Target, a BspA family leucine-rich repeat surface protein from Helicobacter salomonis: MFYNAIHFNYKISQWDVSKVKDMSHMFQFCENFNKSLDDWDVSNVENMEEMFYECGQFNQPFQNWDVSKVKSMKRMFLGCYRFNQPLGDWDIFSVEDMEEMLKDCTGFYQALDRWNFRIAQVKNGEAMFEGFTYNPMCLRIKLTEND

Starting design, a 79-residue minibinder: SLFDFDDDDDFDDDDERKALLSRLEALIEIFEASGDEEIVEALKKAKPKNRRQMRRIIRLLIEGGPDAAREYMEEEGII

The two are predicted to dock like this:
Amino acid sequence: MFYNAIHFNYKISQWDVSKVKDMSHMFQFCENFNKSLDDWDVSNVENMEEMFYECGQFNQPFQNWDVSKVKSMKRMFLGCYRFNQPLGDWDIFSVEDMEEMLKDCTGFYQALDRWNFRIAQVKNGEAMFEGFTYNPMCLRIKLTEND
Amino acid sequence: SLFDFDDDDDFDDDDERKALLSRLEALIEIFEASGDEEIVEALKKAKPKNRRQMRRIIRLLIEGGPDAAREYMEEEGII
Repeated sequence: MFYNAIHFNYKISQWDVSKVKDMSHMFQFCENFNKSLDDWDVSNVENMEEMFYECGQFNQPFQNWDVSKVKSMKRMFLGCYRFNQPLGDWDIFSVEDMEEMLKDCTGFYQALDRWNFRIAQVKNGEAMFEGFTYNPMCLRIKLTEND
Repeated sequence: SLFDFDDDDDFDDDDERKALLSRLEALIEIFEASGDEEIVEALKKAKPKNRRQMRRIIRLLIEGGPDAAREYMEEEGII
């Protein structure tokens, strides 16, 4: 059996995105998308609004991403039901909008406690964790029915 | 052009239209940076009939690569 996805993975991972400033909606509604983008140079991106909106199968790490210039992550992972990768090391200093960023990420179980010292820079974080039964900013808080 | 089409099937199409245009602009920038002039010219000449064709083009660019998207556009008379 031949894996046609091998060619697709090779091509998308080799895309030169280093000059892109606006990645908003890039994979919006790509329900079956689950390819690694960890080799992308996103260091000039300023807008990631809805970049993975409703990417229900997406679950790839972002170990090498530099998001320090990103100003909006609004709804970036809204509805990513399988997404469960670490984000706590992201430099979110420039982010101004995280509204509904992880809404309905029902499979997400990662600590975001490192964001507590930087979250004061976020001007719009309403409903960032809507649909969660715990608070990722408070590592070790398990399910609570009253939150 | 790629952004010039008729589609009246949906009440909330203004937000989807903006999102589709934003994605296409970013993809054009990516392919320009990579030197893929053939797909860039094709996308700039494309005349999709509706948002369904636009979504198909974007999905093919992302999942199938520029050759797959160009073949679809040629088959459908979009270019």

The site is made mostly of target loops, where hydrophobic residues such as W15, V17, V20, M26, F27 and F33 lie among polar ones such as D16, S24 and H25. The binder meets this surface mainly with helix 1, joined by helix 3. All structures and outcomes here are model predictions, and experiments could tell a different story. Each mutant makes one replacement in the best binder so far, called the template, and is compared with it.

## I62V

The replacement I62V, in helix 3, is predicted to be deleterious. In the template, the isoleucine rests against target M26, F27 and F33. Valine has the same branched, hydrophobic character but one carbon fewer, so it may fall short of this cluster. The mutant cannot be placed on the target with confidence, which leaves its own contacts unknown. I62 stays.

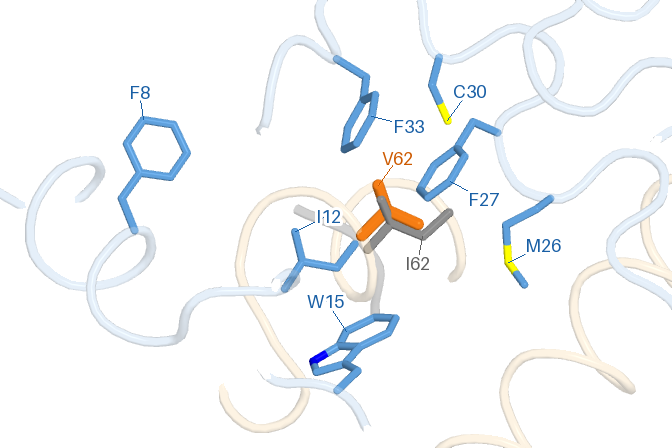
I62V among target residues including M26, F27 and F33, with the old side chain in gray, the new one in orange and the target's residues in blue. In every panel, a dashed line is a polar contact in that particular model; only those that persist from model to model count as bonds in the text.

## L27V

L27V, in helix 1, comes out far behind in the prediction. The leucine lies against target W15 and M26, while the valine mutant has no reliable docked arrangement. Valine is shorter and less comfortable in a helix, and either property could contribute. Being hydrophobic is apparently not enough here, and the template keeps L27.

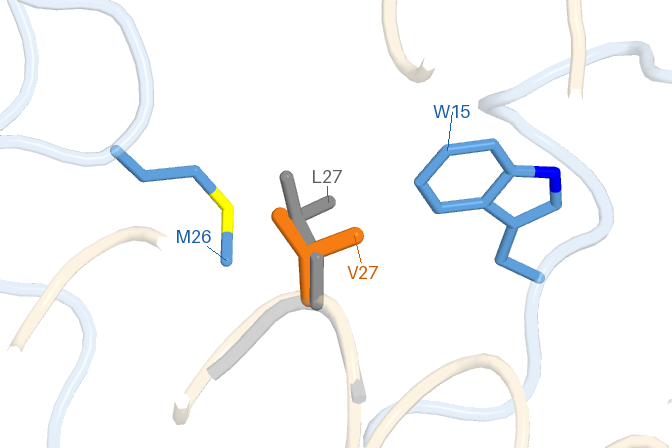
L27V beside target W15 and M26.

## R23N

With R23N in helix 1, the design is a poorer predicted binder. The arginine lies along target H25 and M26 and hydrogen bonds to their backbone. Asparagine can form hydrogen bonds too, but probably lacks the length to do both jobs. No convincing complex emerges for it, so R23 remains.

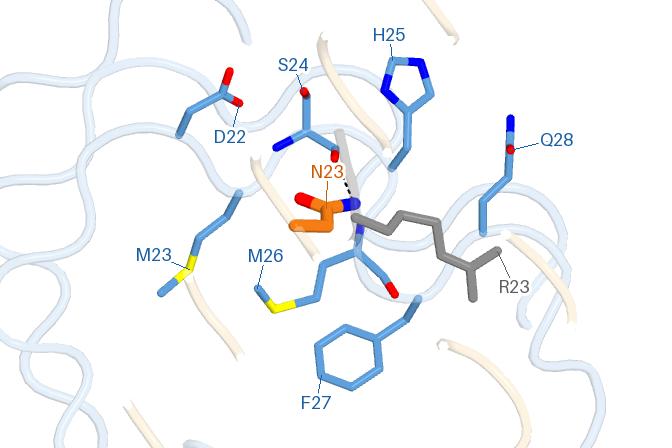
R23N and the target stretch from D22 to Q28.

## A26V

A26V, also in helix 1, is predicted to be neutral. The alanine only grazes target D22 and M26, whereas valine settles against target V20 and M26. There seems to be room for a larger side chain, but filling it brings no clear advantage. The template keeps alanine.

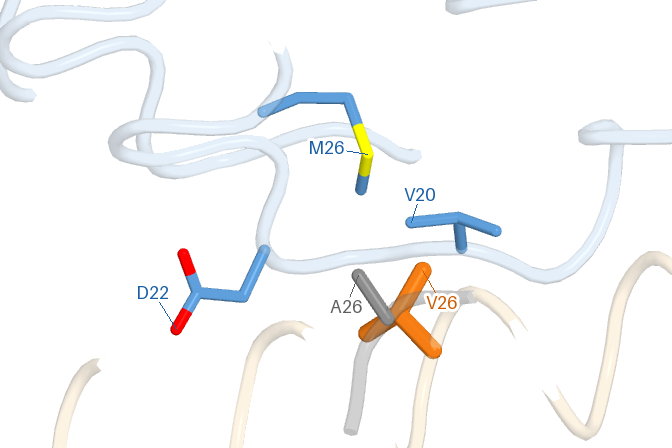
A26V near target V20, D22 and M26.

## S34N

The helix 1 replacement S34N is predicted to be beneficial. Serine hardly reaches target D16, but asparagine sits against it and hydrogen bonds to its backbone. A loop often leaves backbone groups free for a partner, and the longer amide side chain plausibly spans a gap that serine cannot. This mutant becomes the template.

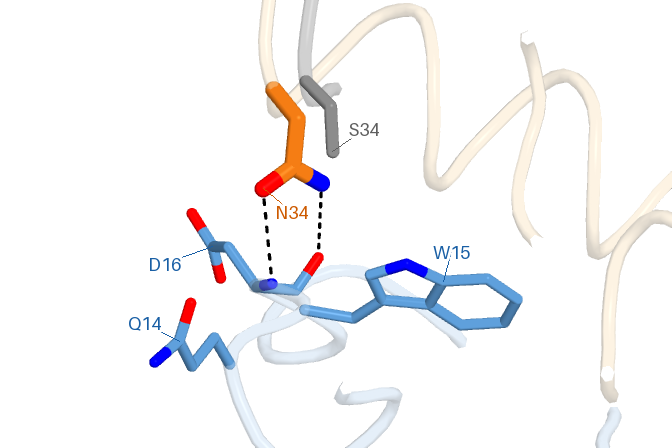
S34N alongside target Q14, W15 and D16.

## R56E

R56E, a charge reversal in helix 3, ranks about level with the template. Neither side chain makes a lasting contact with the target, which probably explains the tolerance. Elsewhere, binder E29 loses its contact with target V20 at no evident cost. The replacement is not carried forward.

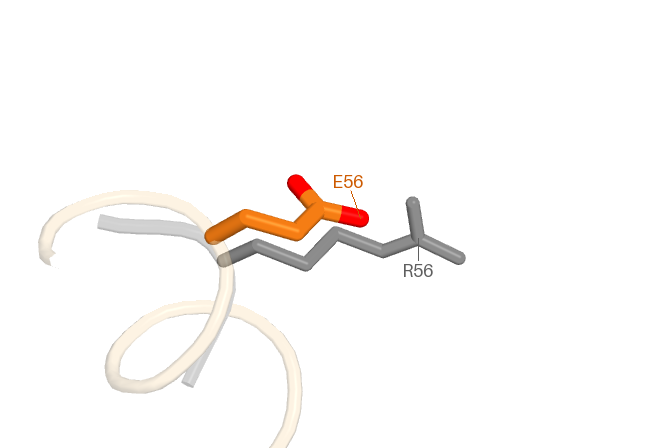
R56E, with no target residue close enough to draw.

## I30A

I30A, in helix 1, ranks far lower. The isoleucine fits among target W15, V17 and V20, a hydrophobic group well suited to a bulky aliphatic side chain. Alanine's single methyl would probably leave much of that space empty, although the mutant yields no trustworthy complex in which to check. I30 is retained.

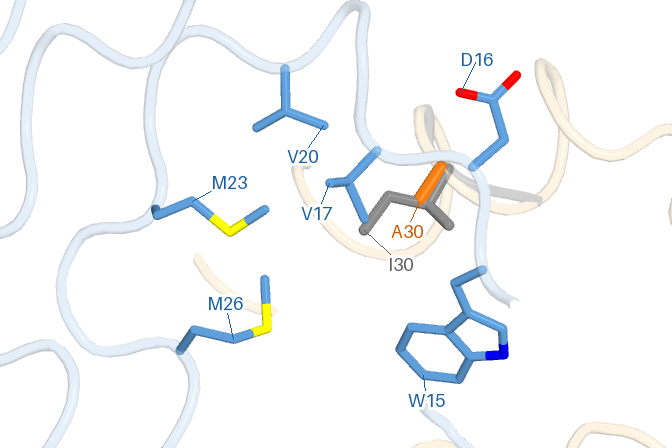
I30A laid onto the earlier design's pose, among target residues including W15, V17 and V20.

## L60I

L60I, in helix 3, comes out ahead in the prediction. Leucine and isoleucine both lean on target Y3, so the contacts do not explain the gain. Moving the branch closer to the backbone may subtly improve the fit against the ring. The template now carries S34N/L60I.

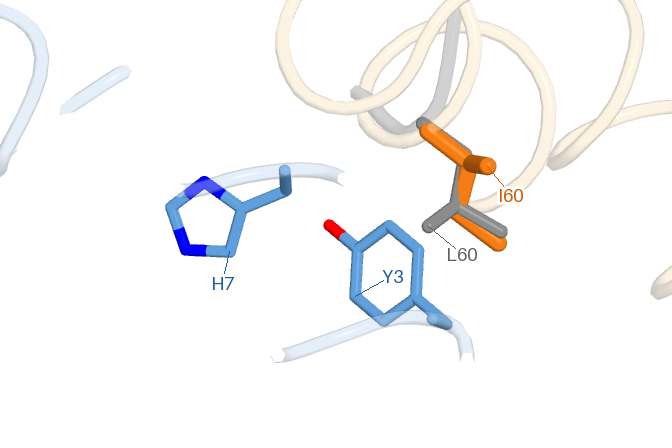
L60I next to target Y3 and H7.

## G65E

G65E, in the loop between helices 3 and 4, is predicted to be deleterious. Glycine just brushes target Y10, and glutamate finds no consistent partner. Binder I60 also leaves target Y3, and the backbone of binder E63 loses its hydrogen bond to target K35. Glycine allows backbone angles that other residues resist, so replacing it may reshape the turn. G65 stays.

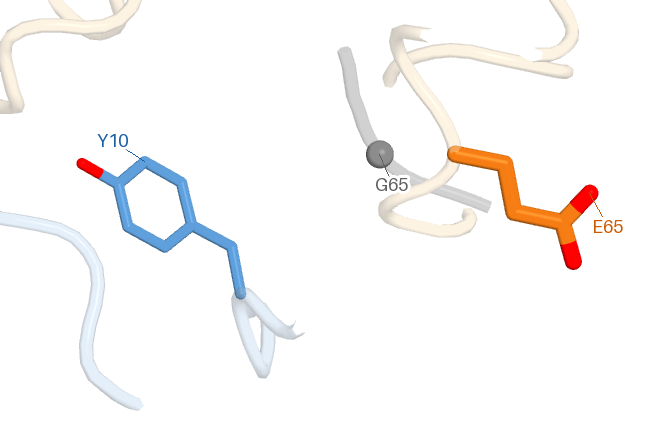
G65E near target Y10.

## F31V

F31V, in helix 1, makes a much poorer predicted binder. The phenylalanine meets target W15, pairing one aromatic side chain with another. With valine, the binder's placement becomes uncertain, perhaps because such a small side chain cannot cover the broad tryptophan ring. The template is unchanged.

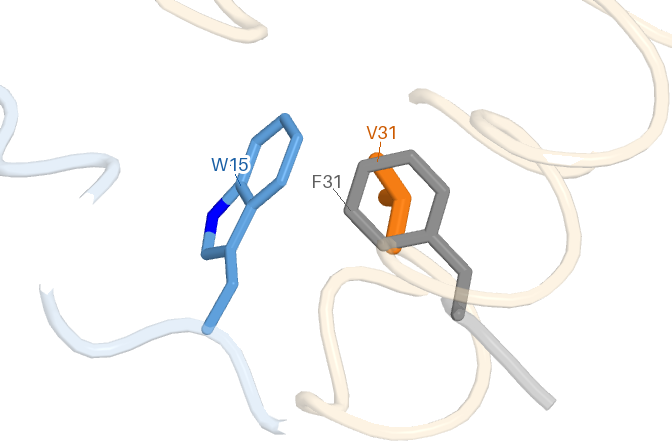
F31V beside target W15.

## F31Y

F31Y, at the same position, comes out far behind in the prediction. Tyrosine retains the ring that meets target W15, yet this mutant also lacks a dependable binding geometry. Its hydroxyl may be crowded, or buried without a hydrogen bond partner. Together, the two replacements suggest a need for a side chain that is both large and nonpolar, and F31 stays.

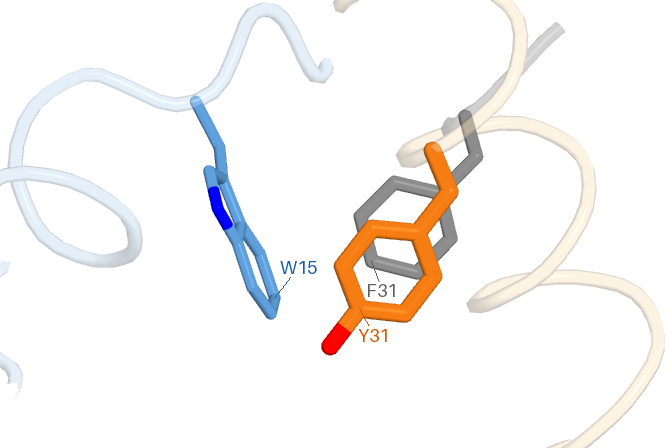
F31Y beside target W15.

## P66W

P66W, in helix 4, is predicted to be strongly deleterious. Proline sits against target Y10, while tryptophan, for all its surface, holds no stable contact. The binder shifts on the target, losing both the contact of its I60 with target Y3 and the hydrogen bond between its E63 backbone and target K35. Compact, rigid proline may help set the shape of this corner, and it is kept.

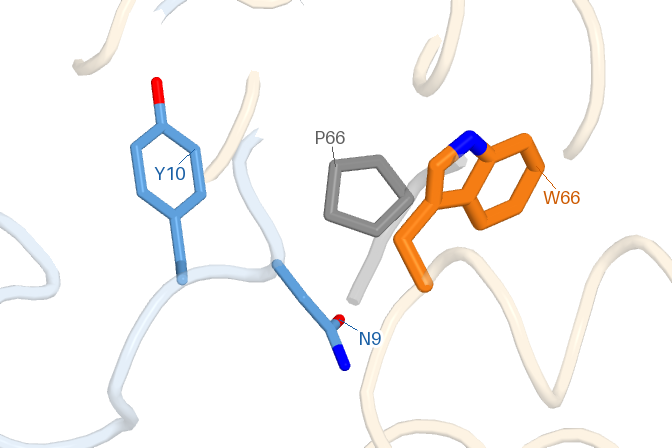
P66W near target N9 and Y10.

## E29I

E29I, in helix 1, gives a better predicted binder. Glutamate contacts target V20, while isoleucine covers target K19 as well, and binder A33 picks up a contact with target D16. A hydrophobic side chain plausibly suits both the valine and the hydrocarbon stem of the lysine, even though lysine's charge might suggest an acidic partner. The template becomes E29I/S34N/L60I.

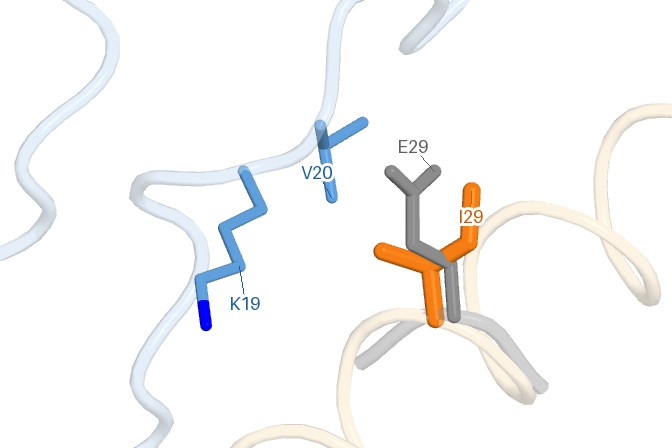
E29I with target K19 and V20.

## E41D

E41D, in helix 2, is predicted to be neutral. The replacement shortens the side chain while keeping its negative charge, and neither version engages the target consistently. That is unsurprising for a conservative change outside the interface. E41 remains.

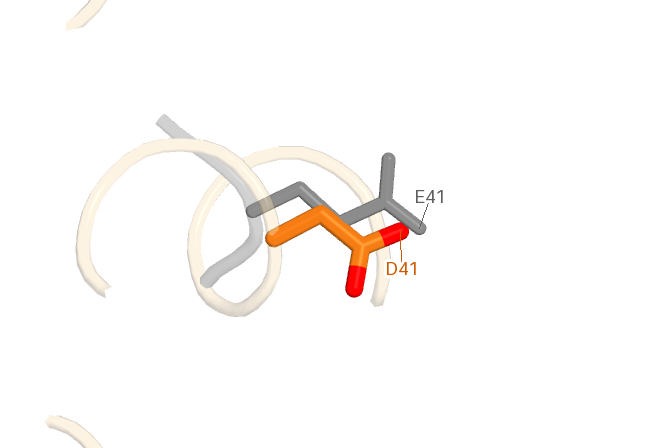
E41D, with no target residue near enough to show.

## A33S

A33S, in helix 1, comes out roughly even in the prediction. Both residues rest on target D16, and serine's hydroxyl adds no hydrogen bond to the target. Binder A68 loses its contact with target H7 without a clear penalty. Either small residue seems acceptable, and the template keeps alanine.

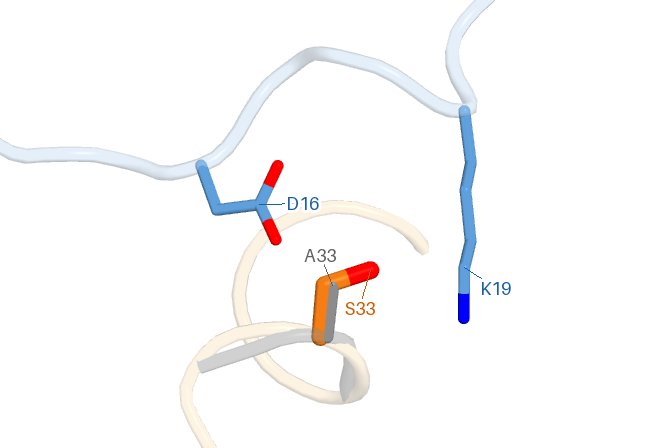
A33S near target D16 and K19.

## I30K

I30K, in helix 1, ranks far below the template. It puts a charge where isoleucine nestles among target W15, V17 and V20, and no credible complex results. Lysine has plenty of length, but burying its amino group there would probably be costly. Taken with I30A, this points to a need for hydrophobic bulk, so I30 stays.

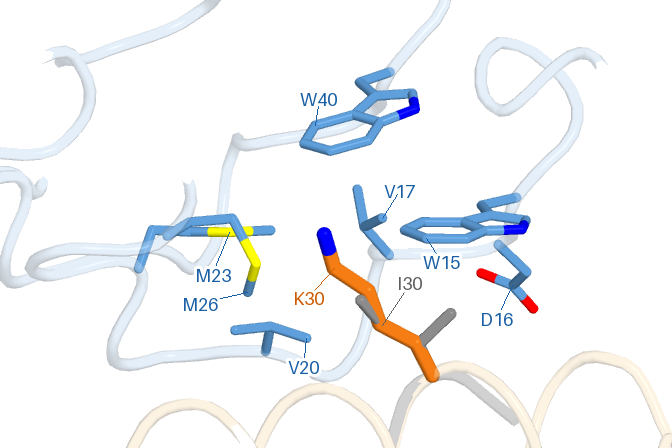
I30K laid onto the earlier design's pose, among target residues including W15, V17 and V20.

## I29K

I29K, in helix 1, comes out behind in the prediction. Where isoleucine covers target K19 and V20, lysine only skims V20. The salt bridge between binder R59 and target E31 also disappears. Repulsion from target K19 may contribute, but isoleucine outranks glutamate too, so a preference for a nonpolar side chain is the simpler reading. I29 is kept.

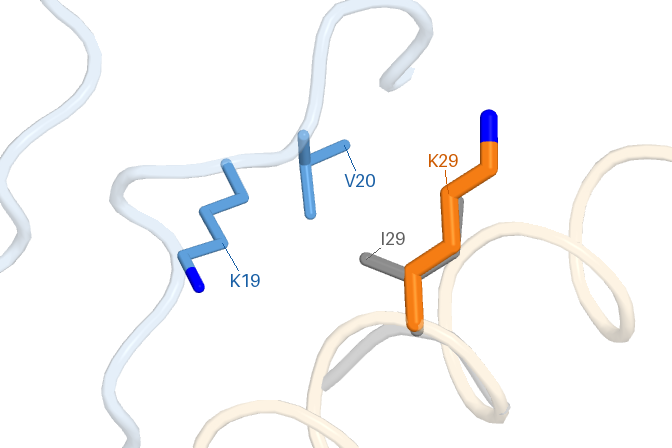
I29K with target K19 and V20.

## R23Y

R23Y, in helix 1, is a much poorer predicted binder. Tyrosine preserves arginine's contact and backbone hydrogen bond with target M26, but gives up both with target H25. The binder changes position, separating its L27 from target M26 and its A68 from target H7. Neither a rigid ring nor a short amide seems to match arginine's flexible reach and broad hydrogen bonding tip. R23 stays.

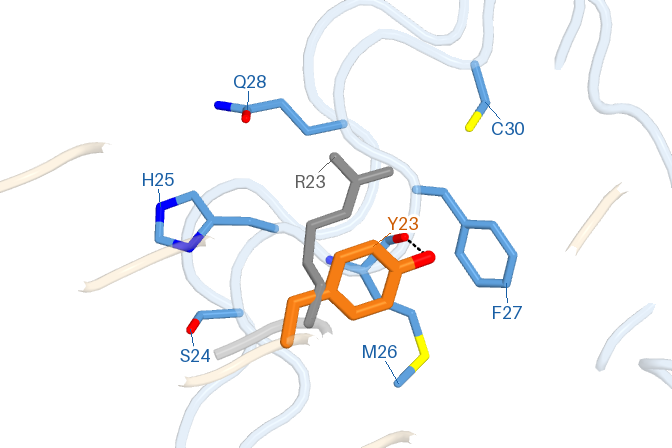
R23Y among target residues including S24, H25 and M26.

## G65M

The loop replacement G65M is predicted to be strongly deleterious. Methionine trades glycine's glancing contact with target Y10 for a firmer one with target F8, but the binder as a whole moves. Its R23 loses the hydrogen bond to the target M26 backbone, its R59 the salt bridge to target E31, and its I62 the contact with target F33. Both a charged and a hydrophobic replacement disturb contacts elsewhere, which suggests that the turn depends on glycine's small size or flexibility. G65 is retained.

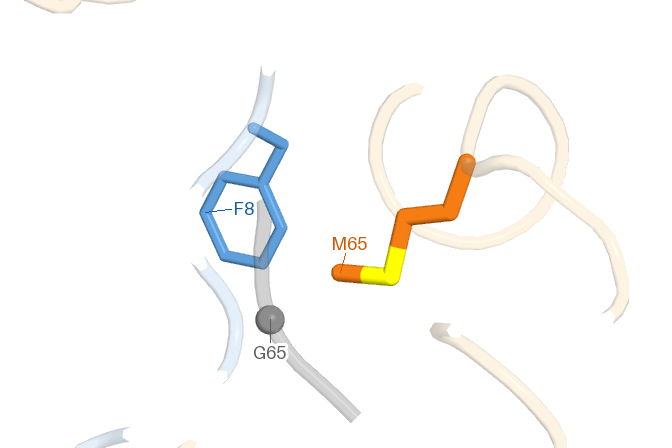
G65M near target F8, with the old binder laid onto the new pose.

## The resulting design

The best design carries E29I/S34N/L60I and ranks far higher than the start, with a confidently predicted interface.

Its sequence: SLFDFDDDDDFDDDDERKALLSRLEALIIIFEANGDEEIVEALKKAKPKNRRQMRRIIRILIEGGPDAAREYMEEEGII

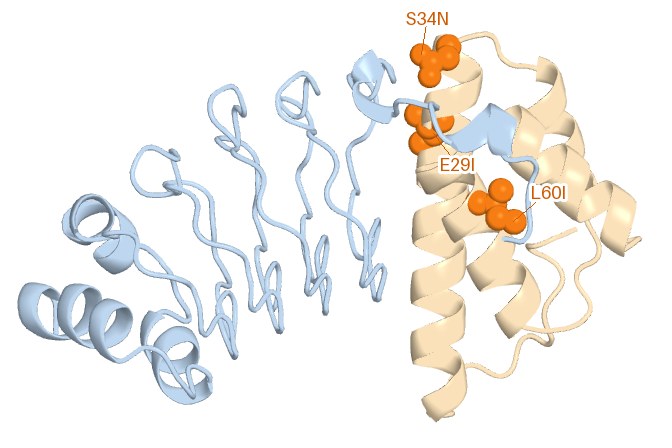
The whole final complex, with the target in pale blue, the binder in pale orange and the side chains that differ from the start as orange spheres.

## What this target wants

The predictions favor a closely fitted hydrophobic face on binder helix 1: leucine at 27 against target W15 and M26, isoleucine at 30 among target W15, V17 and V20, and phenylalanine at 31 against target W15. Isoleucine at binder position 29 extends this face over target K19 and V20. On helix 3, they favor isoleucine at 60 for target Y3 and at 62 for target F27 and F33.

The preferred polar residues are those able to reach the target's loop backbone, with binder R23 bonding to target H25 and M26, and binder N34 to target D16. Binder R59 adds a hydrogen bond to the target F29 backbone and a salt bridge to target E31, although no mutant tests it directly. Glycine at binder position 65 and proline at 66 appear to keep the surrounding contacts aligned.

The predictions argue against shrinking binder positions 27, 30, 31 or 62, placing a charge at 29 or 30, adding a hydroxyl at 31, replacing the arginine at 23, or adding bulk at 65 or 66. The replacements tried at binder positions 26, 33, 41 and 56 make little difference. A new contact is worth pursuing only if the rest of the modelled interface stays in place.